# Designing a Binder for a Sebaldella DUF306 Protein

## The chemical problem

The target is a DUF306 domain-containing protein from Sebaldella. The site poses a mixed problem: the exposed edge of a strand offers backbone hydrogen bonds, nonpolar side chains form a greasy patch beside it, and polar and charged groups surround both. A binder must pair with the strand, cover the patch, and leave few polar groups unsatisfied. Structures and outcomes here are all computed by a structural model; they are plausible, but no experiment has verified them.

Target sequence: MKKFFLAAISVFFLFSCSNTTTLQNNGATGTGTTVKQKDIADTSWKLTAISGEKITPKMMNGQEVGVITLDITADKISGSAGVNRYFGTYTLNGKNITLSGMGSTRMMGPQDLMEKESKYLSALGNVTGFEFKDNNTLVLKAGADTLTFTKVK

Starting design, a minibinder of 89 residues: EEYEYENNKWARIRAAGASDDRLEELYRRLSAAEPDVMYRLVLDENGDGDGIEFLVPRSTSDAEAAEIAREIFDEYGVQVADIEFSDLR

In silico complex, binder last:
């Protein structure tokens, strides 16, 4: 279940069924030899790259801010896009993923964070597939773009 | 784990009544005056300003953060409708 108070975002947790799907003859997996829907359940991720362009942390007053995150539950996703929180539902069919019901809070923040957020959410809206490169690396496929995440410990 | 919302919390100040351009102007003035502080402008469904959030260390008590928020709004003549805090974890 979600954490505590999210000002404009409700987090819903629902994860369903295990599916056995190999990623392209099983190049790499996040949790073993097959990728199952329950293996993605209750995981949290930090965005590290969009289409190979590294996402560098912003520092404000000595603190890392604007970190883009993805939290995955039973059938919901949510996270921070840098300035705003976002949320939606997802379903899996093998390595295919369908996002729906996407929404976000309505906030303005530092311009550079807003630009990264827009780029991220635009790419996220085109996501159709996923793969685990290894135990700690999730890649979402969004047409010509990719979103690369590192697992949160 | 060193995400911003693991070590910090947001203090949100909502203006009374309908959103107006004063909150957007206040946001711009605060951001310019304190460029190292993370501020966010909350927008309503019409795109008008509805509140301002600022990031404080998690150790800051809710009472201390609320007092800071009221002082900020009073200085700029903006009526406070609500003050709330959120944990973004």
């Amino acid at each position: 279940m979600k954490k505590f108070f999210l000002a404009a975002i409700s987090v819903f947790f629902l994860f369903s069924c295990s599916n056995t799907t190999t990623l392209q003859n099983n190049g790499a997996t996040g949790t073993g030899t097959t990728v199952k829907q329950k293996d993605i359940a209750d995981t949290s991720w930090k965005l590290t790259a969009i289409s190979g362009e590294k996402i560098t942390p912003k520092m404000m007053n000595g603190q890392e801010v604007g970190v883009i995150t993805l939290d995955i539950t039973a059938d919901k996703i949510s996270g921070s896009a840098g300035v705003n929180r976002y949320f939606g539902t997802y379903t899996l069919n093998g390595k295919n993923i369908t996002l729906s019901g996407m929404g976000s809070t309505r906030m303005m923040g530092p311009q550079d964070l807003m630009e990264k957020e827009s780029k991220y959410l635009s790419a996220l809206g085109n996501v159709t597939g996923f793969e685990f490169k290894d135990n700690n690396t999730l890649v979402l496929k969004a047409g010509a773009d990719t979103l690369t995440f590192t697992k949160v410990k | 784990e060193e995400y911003e919302y693991e070590n910090n919390k947001w203090a949100r100040i909502r203006a009374a009544g309908a959103s107006d351009d004063r909150l957007e102007e206040l946001y711009r003035r605060l951001s310019a005056a304190e460029p190292d502080v993370m501020y966010r402008l909350v927008l309503d469904e019409n795109g008008d300003g509805d509140g301002i959030e600022f990031l404080v260390p998690r150790s800051t008590s809710d009472a201390e953060a609320a007092e800071i928020a009221r002082e900020i709004f009073d200085e700029y003549g903006v009526q406070v409708a609500d003050i709330e805090f959120s944990d973004l974890r």

In the starting design, binder Leu41 and Leu43 on strand 2 pair through their backbones with target Met108 and Arg106. Binder Met38, in the loop before that strand, covers target Met60, Val65, Pro110 and Leu113. Binder Arg40 and Tyr27 hydrogen-bond through their side chains to the target backbone at Val83 and Gly109, and binder Asn8 hydrogen-bonds to target Gln63. This design is the first parent. Each variant is compared with the current parent, and replaces it only if it ranks higher.

## 1. Positions 1, 36 and 43

The mutations are E1F in the N-terminal loop, D36T in the loop before strand 2, and L43G on strand 2. Does losing a strand side chain matter if the N-terminus gains an aromatic ring?

Result: The variant scores far below the parent, which stays. In the parent, Glu1 packs against target Val152, Asp36 lightly touches Met60 and Asn61, and Leu43 pairs with Arg106 while covering Arg106 and Met108. The model finds no reliable placement for the variant. Glycine has no side chain to cover those residues, which may contribute, but the three mutations cannot be separated.

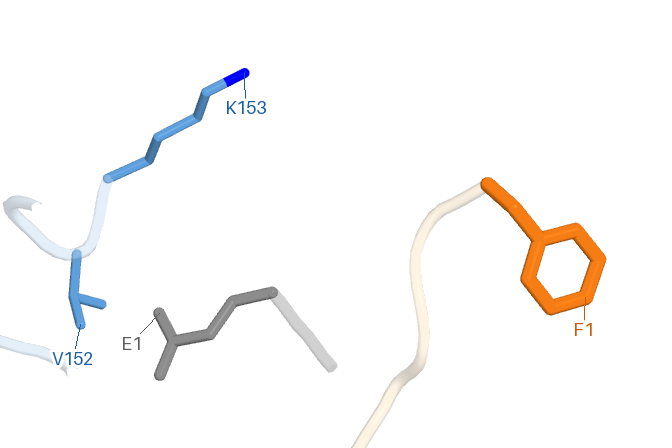
Close-up of E1F, with the variant laid onto the earlier pose; the old side chain is gray, the new one orange, and target residues Val152 and Lys153 blue. The close-ups each come from a single predicted structure, whose polar contacts are dashed; some don't hold up in repeat predictions, and the text doesn't count them.

## 2. Positions 2, 3 and 41

On the same parent, E2Y and Y3F alter the N-terminal loop, and L41A shortens a side chain on strand 2. Can the strand spare that bulk?

Result: Predicted affinity decreases sharply, and the parent stays. Glu2 has no lasting target contact, Tyr3 packs on target Lys46 and Val152, and Leu41 pairs with and covers Met108. With the variant, no trustworthy pose emerges. Alanine's smaller nonpolar surface is a likely factor, though not an isolated one.

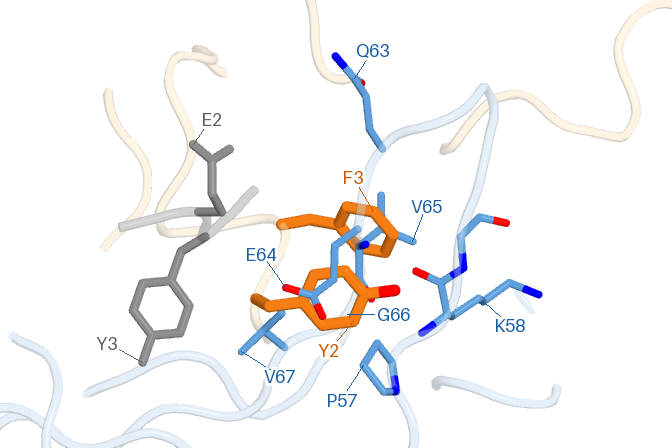
Close-up of Y3F and E2Y, with the variant laid onto the earlier pose, near target residues Gln63, Glu64, Val65 and Val67.

## 3. Positions 2, 12 and 38

The parent is still the starting design. E2Q falls in the N-terminal loop, R12Q on strand 1, and M38I in the loop facing the greasy patch. Is one nonpolar side chain at 38 as good as another?

Result: The variant is predicted to weaken binding by a wide margin, so the parent holds. Met38 covers Met60, Val65, Pro110 and Leu113 of the target; Arg12 only grazes Met107, and Glu2 touches nothing steadily. The variant's pose is too uncertain to read. Isoleucine is nonpolar too, so perhaps its branched shape fits less well, but the companion mutations leave this open.

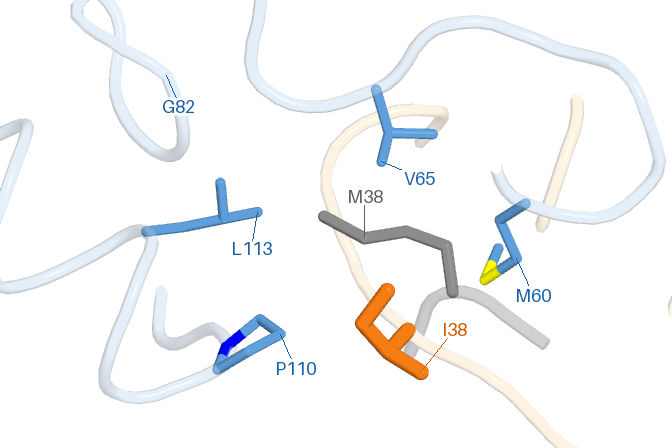
Close-up of M38I, with target residues Met60, Val65, Gly82, Pro110 and Leu113.

## 4. Positions 2 and 40

E2D keeps the acid in the N-terminal loop but shortens it, while R40Y swaps a charged side chain on strand 2 for an aromatic one. What becomes of the parent's link to Val83?

Result: The variant is expected to hurt binding badly, and the parent remains. Arg40 hydrogen-bonds to the backbone of target Val83 and packs on Val83 and Met107. The model gives no dependable arrangement for Tyr40, so the fate of those contacts is unknown. Glu2 has no steady contact to lose, and the contacts do not settle which mutation is responsible.

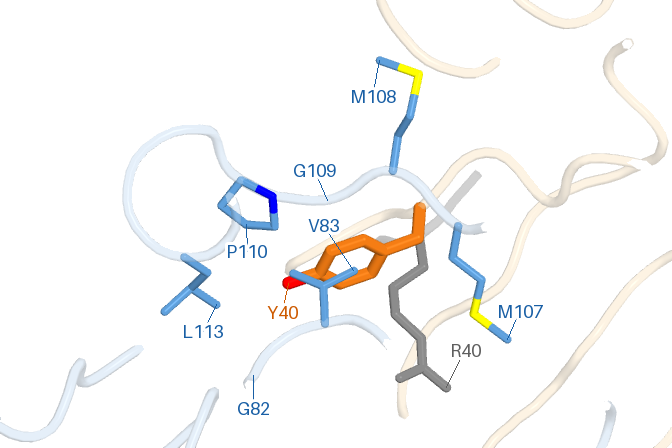
Close-up of R40Y, with the variant laid onto the earlier pose, near target residues Val83, Met107, Met108 and Pro110.

## 5. Positions 4 and 41

E4M replaces an acid with a nonpolar side chain in the N-terminal loop, and L41W puts a large aromatic ring on strand 2. Does more bulk over Met108 help?

Result: No; the variant scores far below the same parent. Glu4 merely brushes target Glu64, whereas Leu41 pairs with and packs on Met108. The variant's pose cannot be trusted. Tryptophan may simply be too large here, as alanine may be too small, but neither has been tested alone.

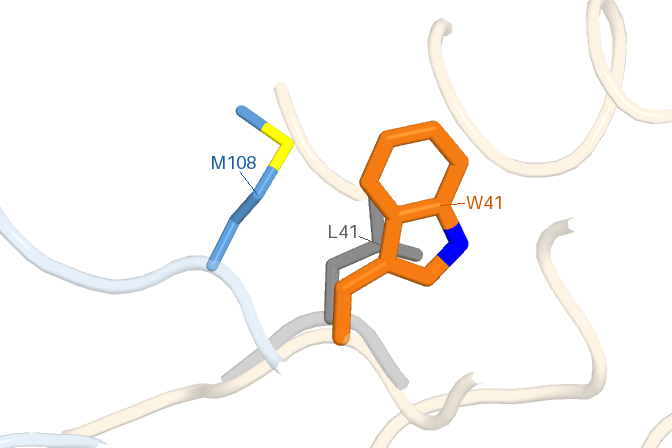
Close-up of L41W, with the variant laid onto the earlier pose, near target residue Met108.

## 6. Positions 42, 45 and 85

V42F enlarges a strand 2 side chain, E45P places a proline in the loop after it, and F85D puts an acid on strand 4. Does a bigger ring at 42 pay its way?

Result: The variant is predicted to destabilize the complex, and the parent stays. Phe42 packs on target Met107, which Val42 only grazes, and Tyr27 gains packing on Gly109. But the pose shifts: Leu43 loses its backbone pairing with Arg106 and its packing on Arg106 and Met108. Glu45's light touch on Arg106 also goes, while position 85 has no steady contact before or after. The lost strand pairing probably outweighs the gains, whichever mutation causes it.

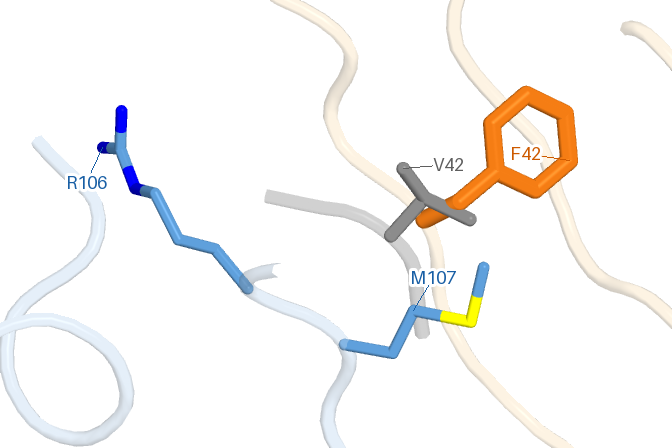
Close-up of V42F, with target residues Arg106 and Met107.

## 7. Positions 4, 8 and 35

E4R reverses a charge in the N-terminal loop, N8L removes a polar side chain from strand 1, and P35N replaces a loop proline. Can leucine stand in for asparagine beside Gln63?

Result: Predicted affinity decreases strongly, leaving the parent in place. Asn8 hydrogen-bonds to target Gln63, while Glu4 and Pro35 only skim Glu64 and Met60. No firm pose is predicted for the variant. Leucine's side chain cannot form that hydrogen bond, a plausible part of the cost.

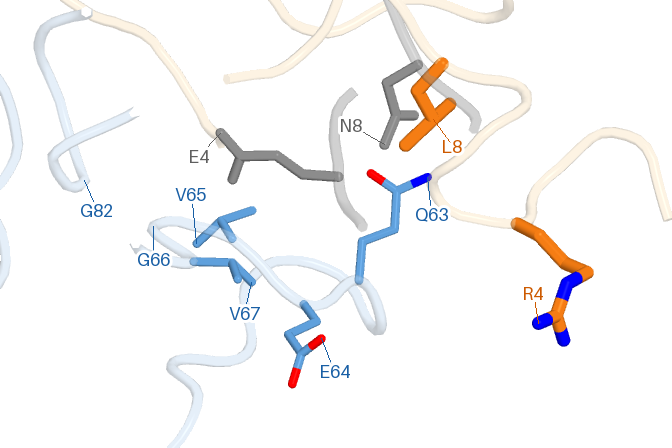
Close-up of E4R and N8L, with the variant laid onto the earlier pose, near target residues Gln63, Glu64, Val65 and Val67.

## 8. Positions 4, 27 and 38

Still on the starting design, E4L makes the N-terminal loop greasier, Y27W exchanges one aromatic for another on helix 1, and M38L changes the side chain over the patch. Is the tyrosine's hydrogen bond worth more than a broader ring?

Result: The variant is predicted to strengthen binding greatly and becomes the new parent. Trp27 gives up the bond to Gly109's backbone but packs on target Met108 and Gly109. Leu4 now packs on Val67, and Leu38 keeps Met60, Val65 and Pro110 while losing Leu113. The pose shifts, bringing binder Tyr5 onto Gln63 and Val65, and Tyr39 onto Leu6. The added nonpolar contact likely helps, but credit belongs to the set.

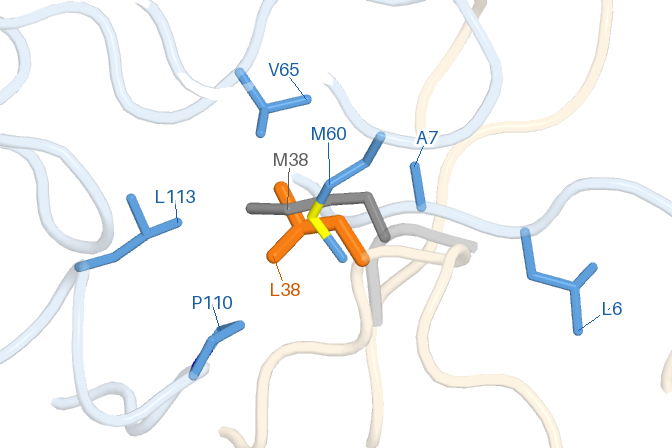
Close-up of M38L, with the old binder laid onto the new pose, near target residues Met60, Val65, Pro110 and Leu113.

## 9. Positions 12, 38 and 89

On the new parent, R12I is on strand 1, L38D is in the patch-facing loop, and R89E reverses the charge at the C-terminus. Will the patch accept an acid?

Result: The variant scores far below its parent, which is kept. Leu38 packs on target Met60, Val65 and Pro110; Arg89 just grazes Arg85, and Arg12 has no steady contact. The variant has no credible pose. A charged aspartate is poorly suited to nonpolar surroundings, a probable contributor among three mutations.

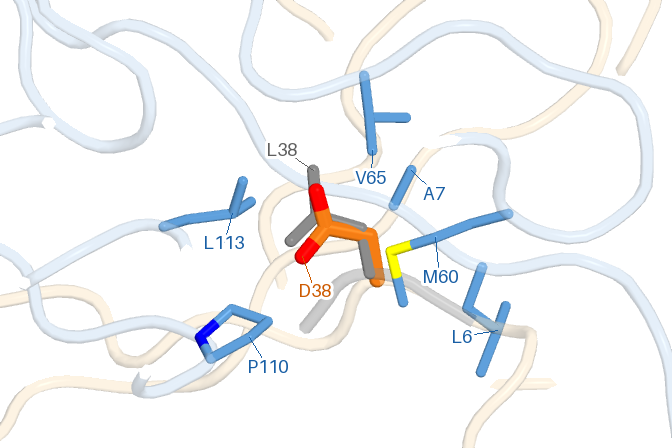
Close-up of L38D, with the variant laid onto the earlier pose, near target residues Met60, Val65, Pro110 and Leu113.

## 10. Positions 4, 5 and 27

L4K and Y5H make the N-terminal loop more polar, and W27F trims the aromatic on helix 1. How much of the parent's packing survives?

Result: Too little, it seems: the variant is predicted to weaken binding severely, and the parent stays. Lys4 loses target Val67, His5 only skims Gln63 and Glu64 where Tyr5 packs on Gln63 and Val65, and Phe27 keeps Gly109 but not Met108. The pose moves; Tyr3 gains Thr69, and Tyr39 loses Leu6. Reduced nonpolar contact is the likely theme.

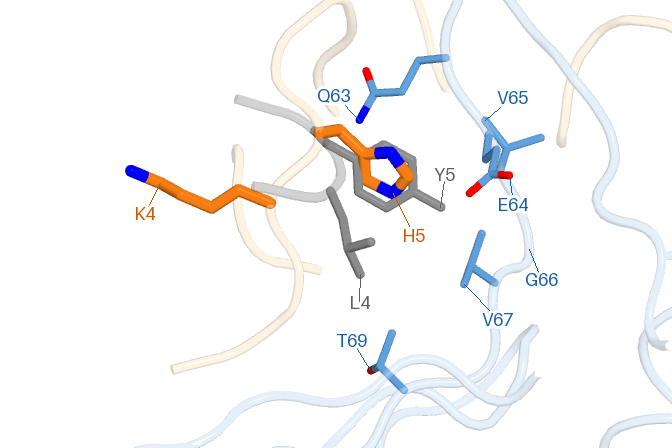
Close-up of Y5H and L4K, with target residues Gln63, Glu64, Val65, Val67 and Thr69.

## 11. Positions 37 and 40

V37I adds a little bulk in the loop before strand 2, and R40K preserves the positive charge on the strand. Are such conservative mutations neutral?

Result: Not in the model; the variant scores below the parent, which stays. Ile37 still packs on target Leu6, and Lys40 retains both the hydrogen bond to Val83's backbone and the packing on Val83 and Met107. The pose shifts, and Leu38 no longer packs on Val65. That loss may matter, but the contacts explain the drop only partly.

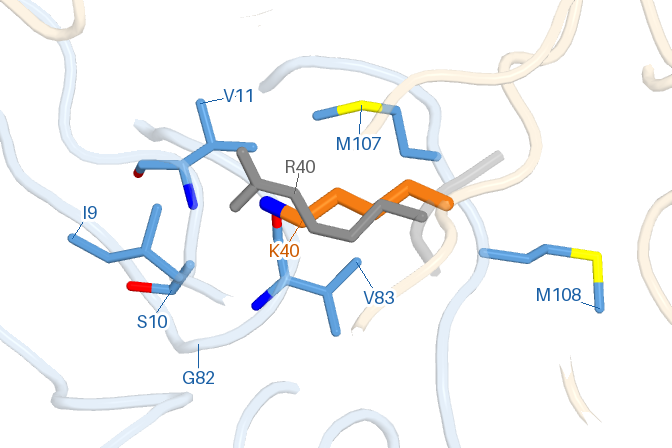
Close-up of R40K, with target residues Gly82, Val83, Met107 and Met108.

## 12. Positions 30 and 45

L30V trims a helix 1 side chain that has no steady target contact, and E45P returns proline to the loop after strand 2, now on a different parent. Does the new setting change its effect?

Result: The variant is expected to hurt binding, so the parent is retained. Pro45 packs on target Arg106, which Glu45 barely reaches, yet the pose shifts: Tyr39 loses Leu6, and Leu43 loses its packing on Met108. Those losses may outweigh the gain, although either mutation could cause them.

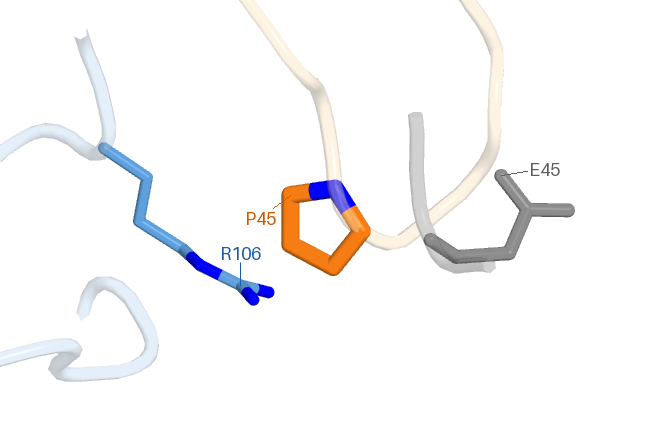
Close-up of E45P, with the old binder laid onto the new pose, near target residue Arg106.

## 13. Positions 2 and 31

E2P places a proline in the N-terminal loop, and S31Q lengthens a polar side chain on helix 1. Neither original residue has a steady target contact. Can such positions matter?

Result: Predicted affinity increases, and this variant becomes the parent. Pro2 still makes no steady contact, and Gln31 only brushes target Met60 and Pro110. Meanwhile the pose shifts, and packing is lost from Tyr5 on Gln63 and from Tyr39 on Leu6. The contacts do not explain the gain.

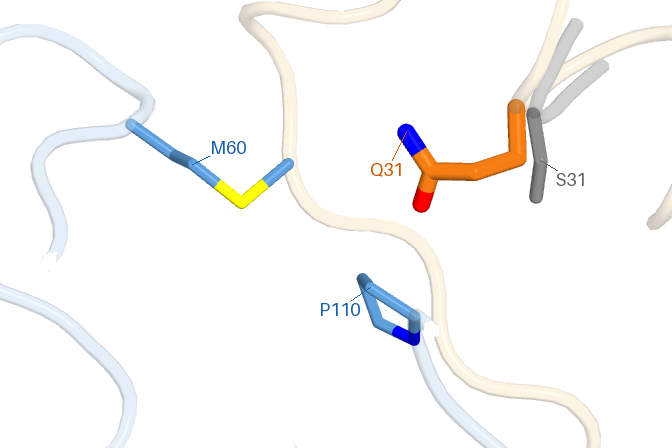
Close-up of S31Q, with target residues Met60 and Pro110.

## 14. Positions 40, 42 and 54

R40N and V42L are neighbors on strand 2, and F54R replaces an aromatic with a charged side chain on strand 3. What follows if Arg40's hydrogen bond is given up?

Result: The variant is predicted to stabilize the complex and becomes the parent. Asn40 loses the bond to Val83's backbone and touches its surroundings only lightly. Leu42 packs on target Met107, as Val42 does, and position 54 has no steady contact either way. In the shifted pose, Asn8's side chain bonds to Asn61's backbone, while the binder's backbone at Asp44 and Leu55 bonds to Arg106 and Asn61. Leu4 loses Val67. The new hydrogen bonds plausibly compensate, but no single mutation earns the credit.

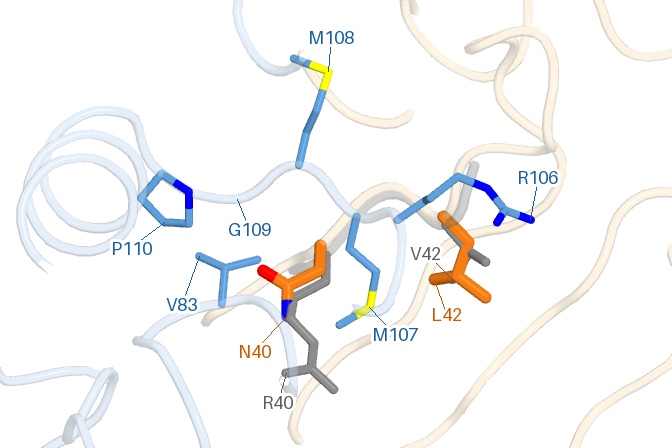
Close-up of R40N and V42L, with target residues Val83, Arg106, Met107, Met108, Gly109 and Pro110.

## 15. Positions 22 and 37

R22A shortens a helix 1 side chain without steady target contact, and V37T makes the loop before strand 2 more polar. Does the bonding around Asn61 hold?

Result: It does not, and the variant scores far below the parent, which stays. Thr37 grazes target Met60 but no longer Asn61. Hydrogen bonds to Asn61 disappear from Asn8's side chain and from the backbone at Asp36 and Leu38. Losing them probably explains much of the drop; which mutation triggers it is unresolved.

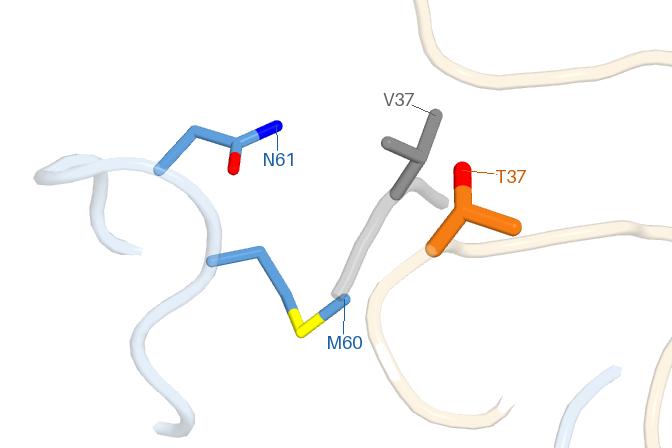
Close-up of V37T, with target residues Met60 and Asn61.

## The best design and its lessons

The overall best is the variant from problem 14, which is predicted to bind far better than the starting design. It carries E2P, E4L, Y27W, S31Q, M38L, R40N, V42L and F54R.

Final design: EPYLYENNKWARIRAAGASDDRLEELWRRLQAAEPDVLYNLLLDENGDGDGIERLVPRSTSDAEAAEIAREIFDEYGVQVADIEFSDLR

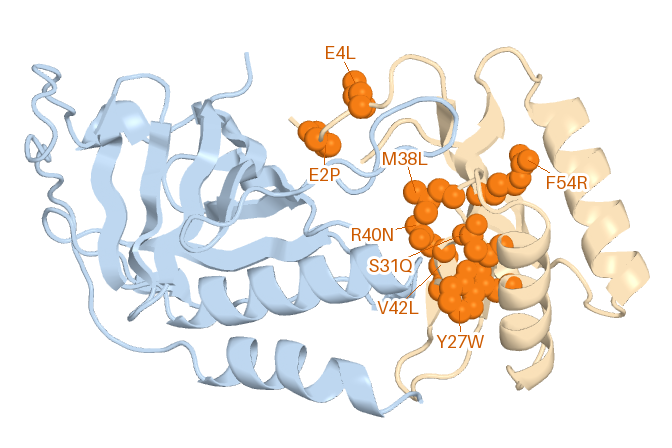
The whole final complex, with the target pale blue, the binder pale orange, and the side chains that differ from the start shown as orange spheres.

The predictions favor a binder that pairs with the target strand at Arg106 and Met108 and keeps medium-sized nonpolar side chains there. Leucine serves at 41 and 43; alanine or tryptophan at 41, and glycine at 43, appear only in variants that score far lower. At 42, leucine sits in the best design, while phenylalanine accompanies a loss.

Over Met60, Val65 and Pro110, position 38 favors leucine; isoleucine and aspartate both coincide with large drops. Position 27 favors a broad aromatic, tryptophan, against Met108 and Gly109.

Asn61 wants hydrogen bonds, here from the side chain of Asn8 and the backbone at Asp36, Leu38 and Leu55. Valine at 37 is best left alone, since isoleucine and threonine both accompany losses. So does proline at 45, on two different parents.

Some points remain open. Asparagine at 40 belongs to a better variant, while tyrosine and lysine belong to worse ones, and the benefit of the mutations at 2 and 31 has no clear contact behind it. Because every variant combines mutations, these are preferences to test singly, not rules.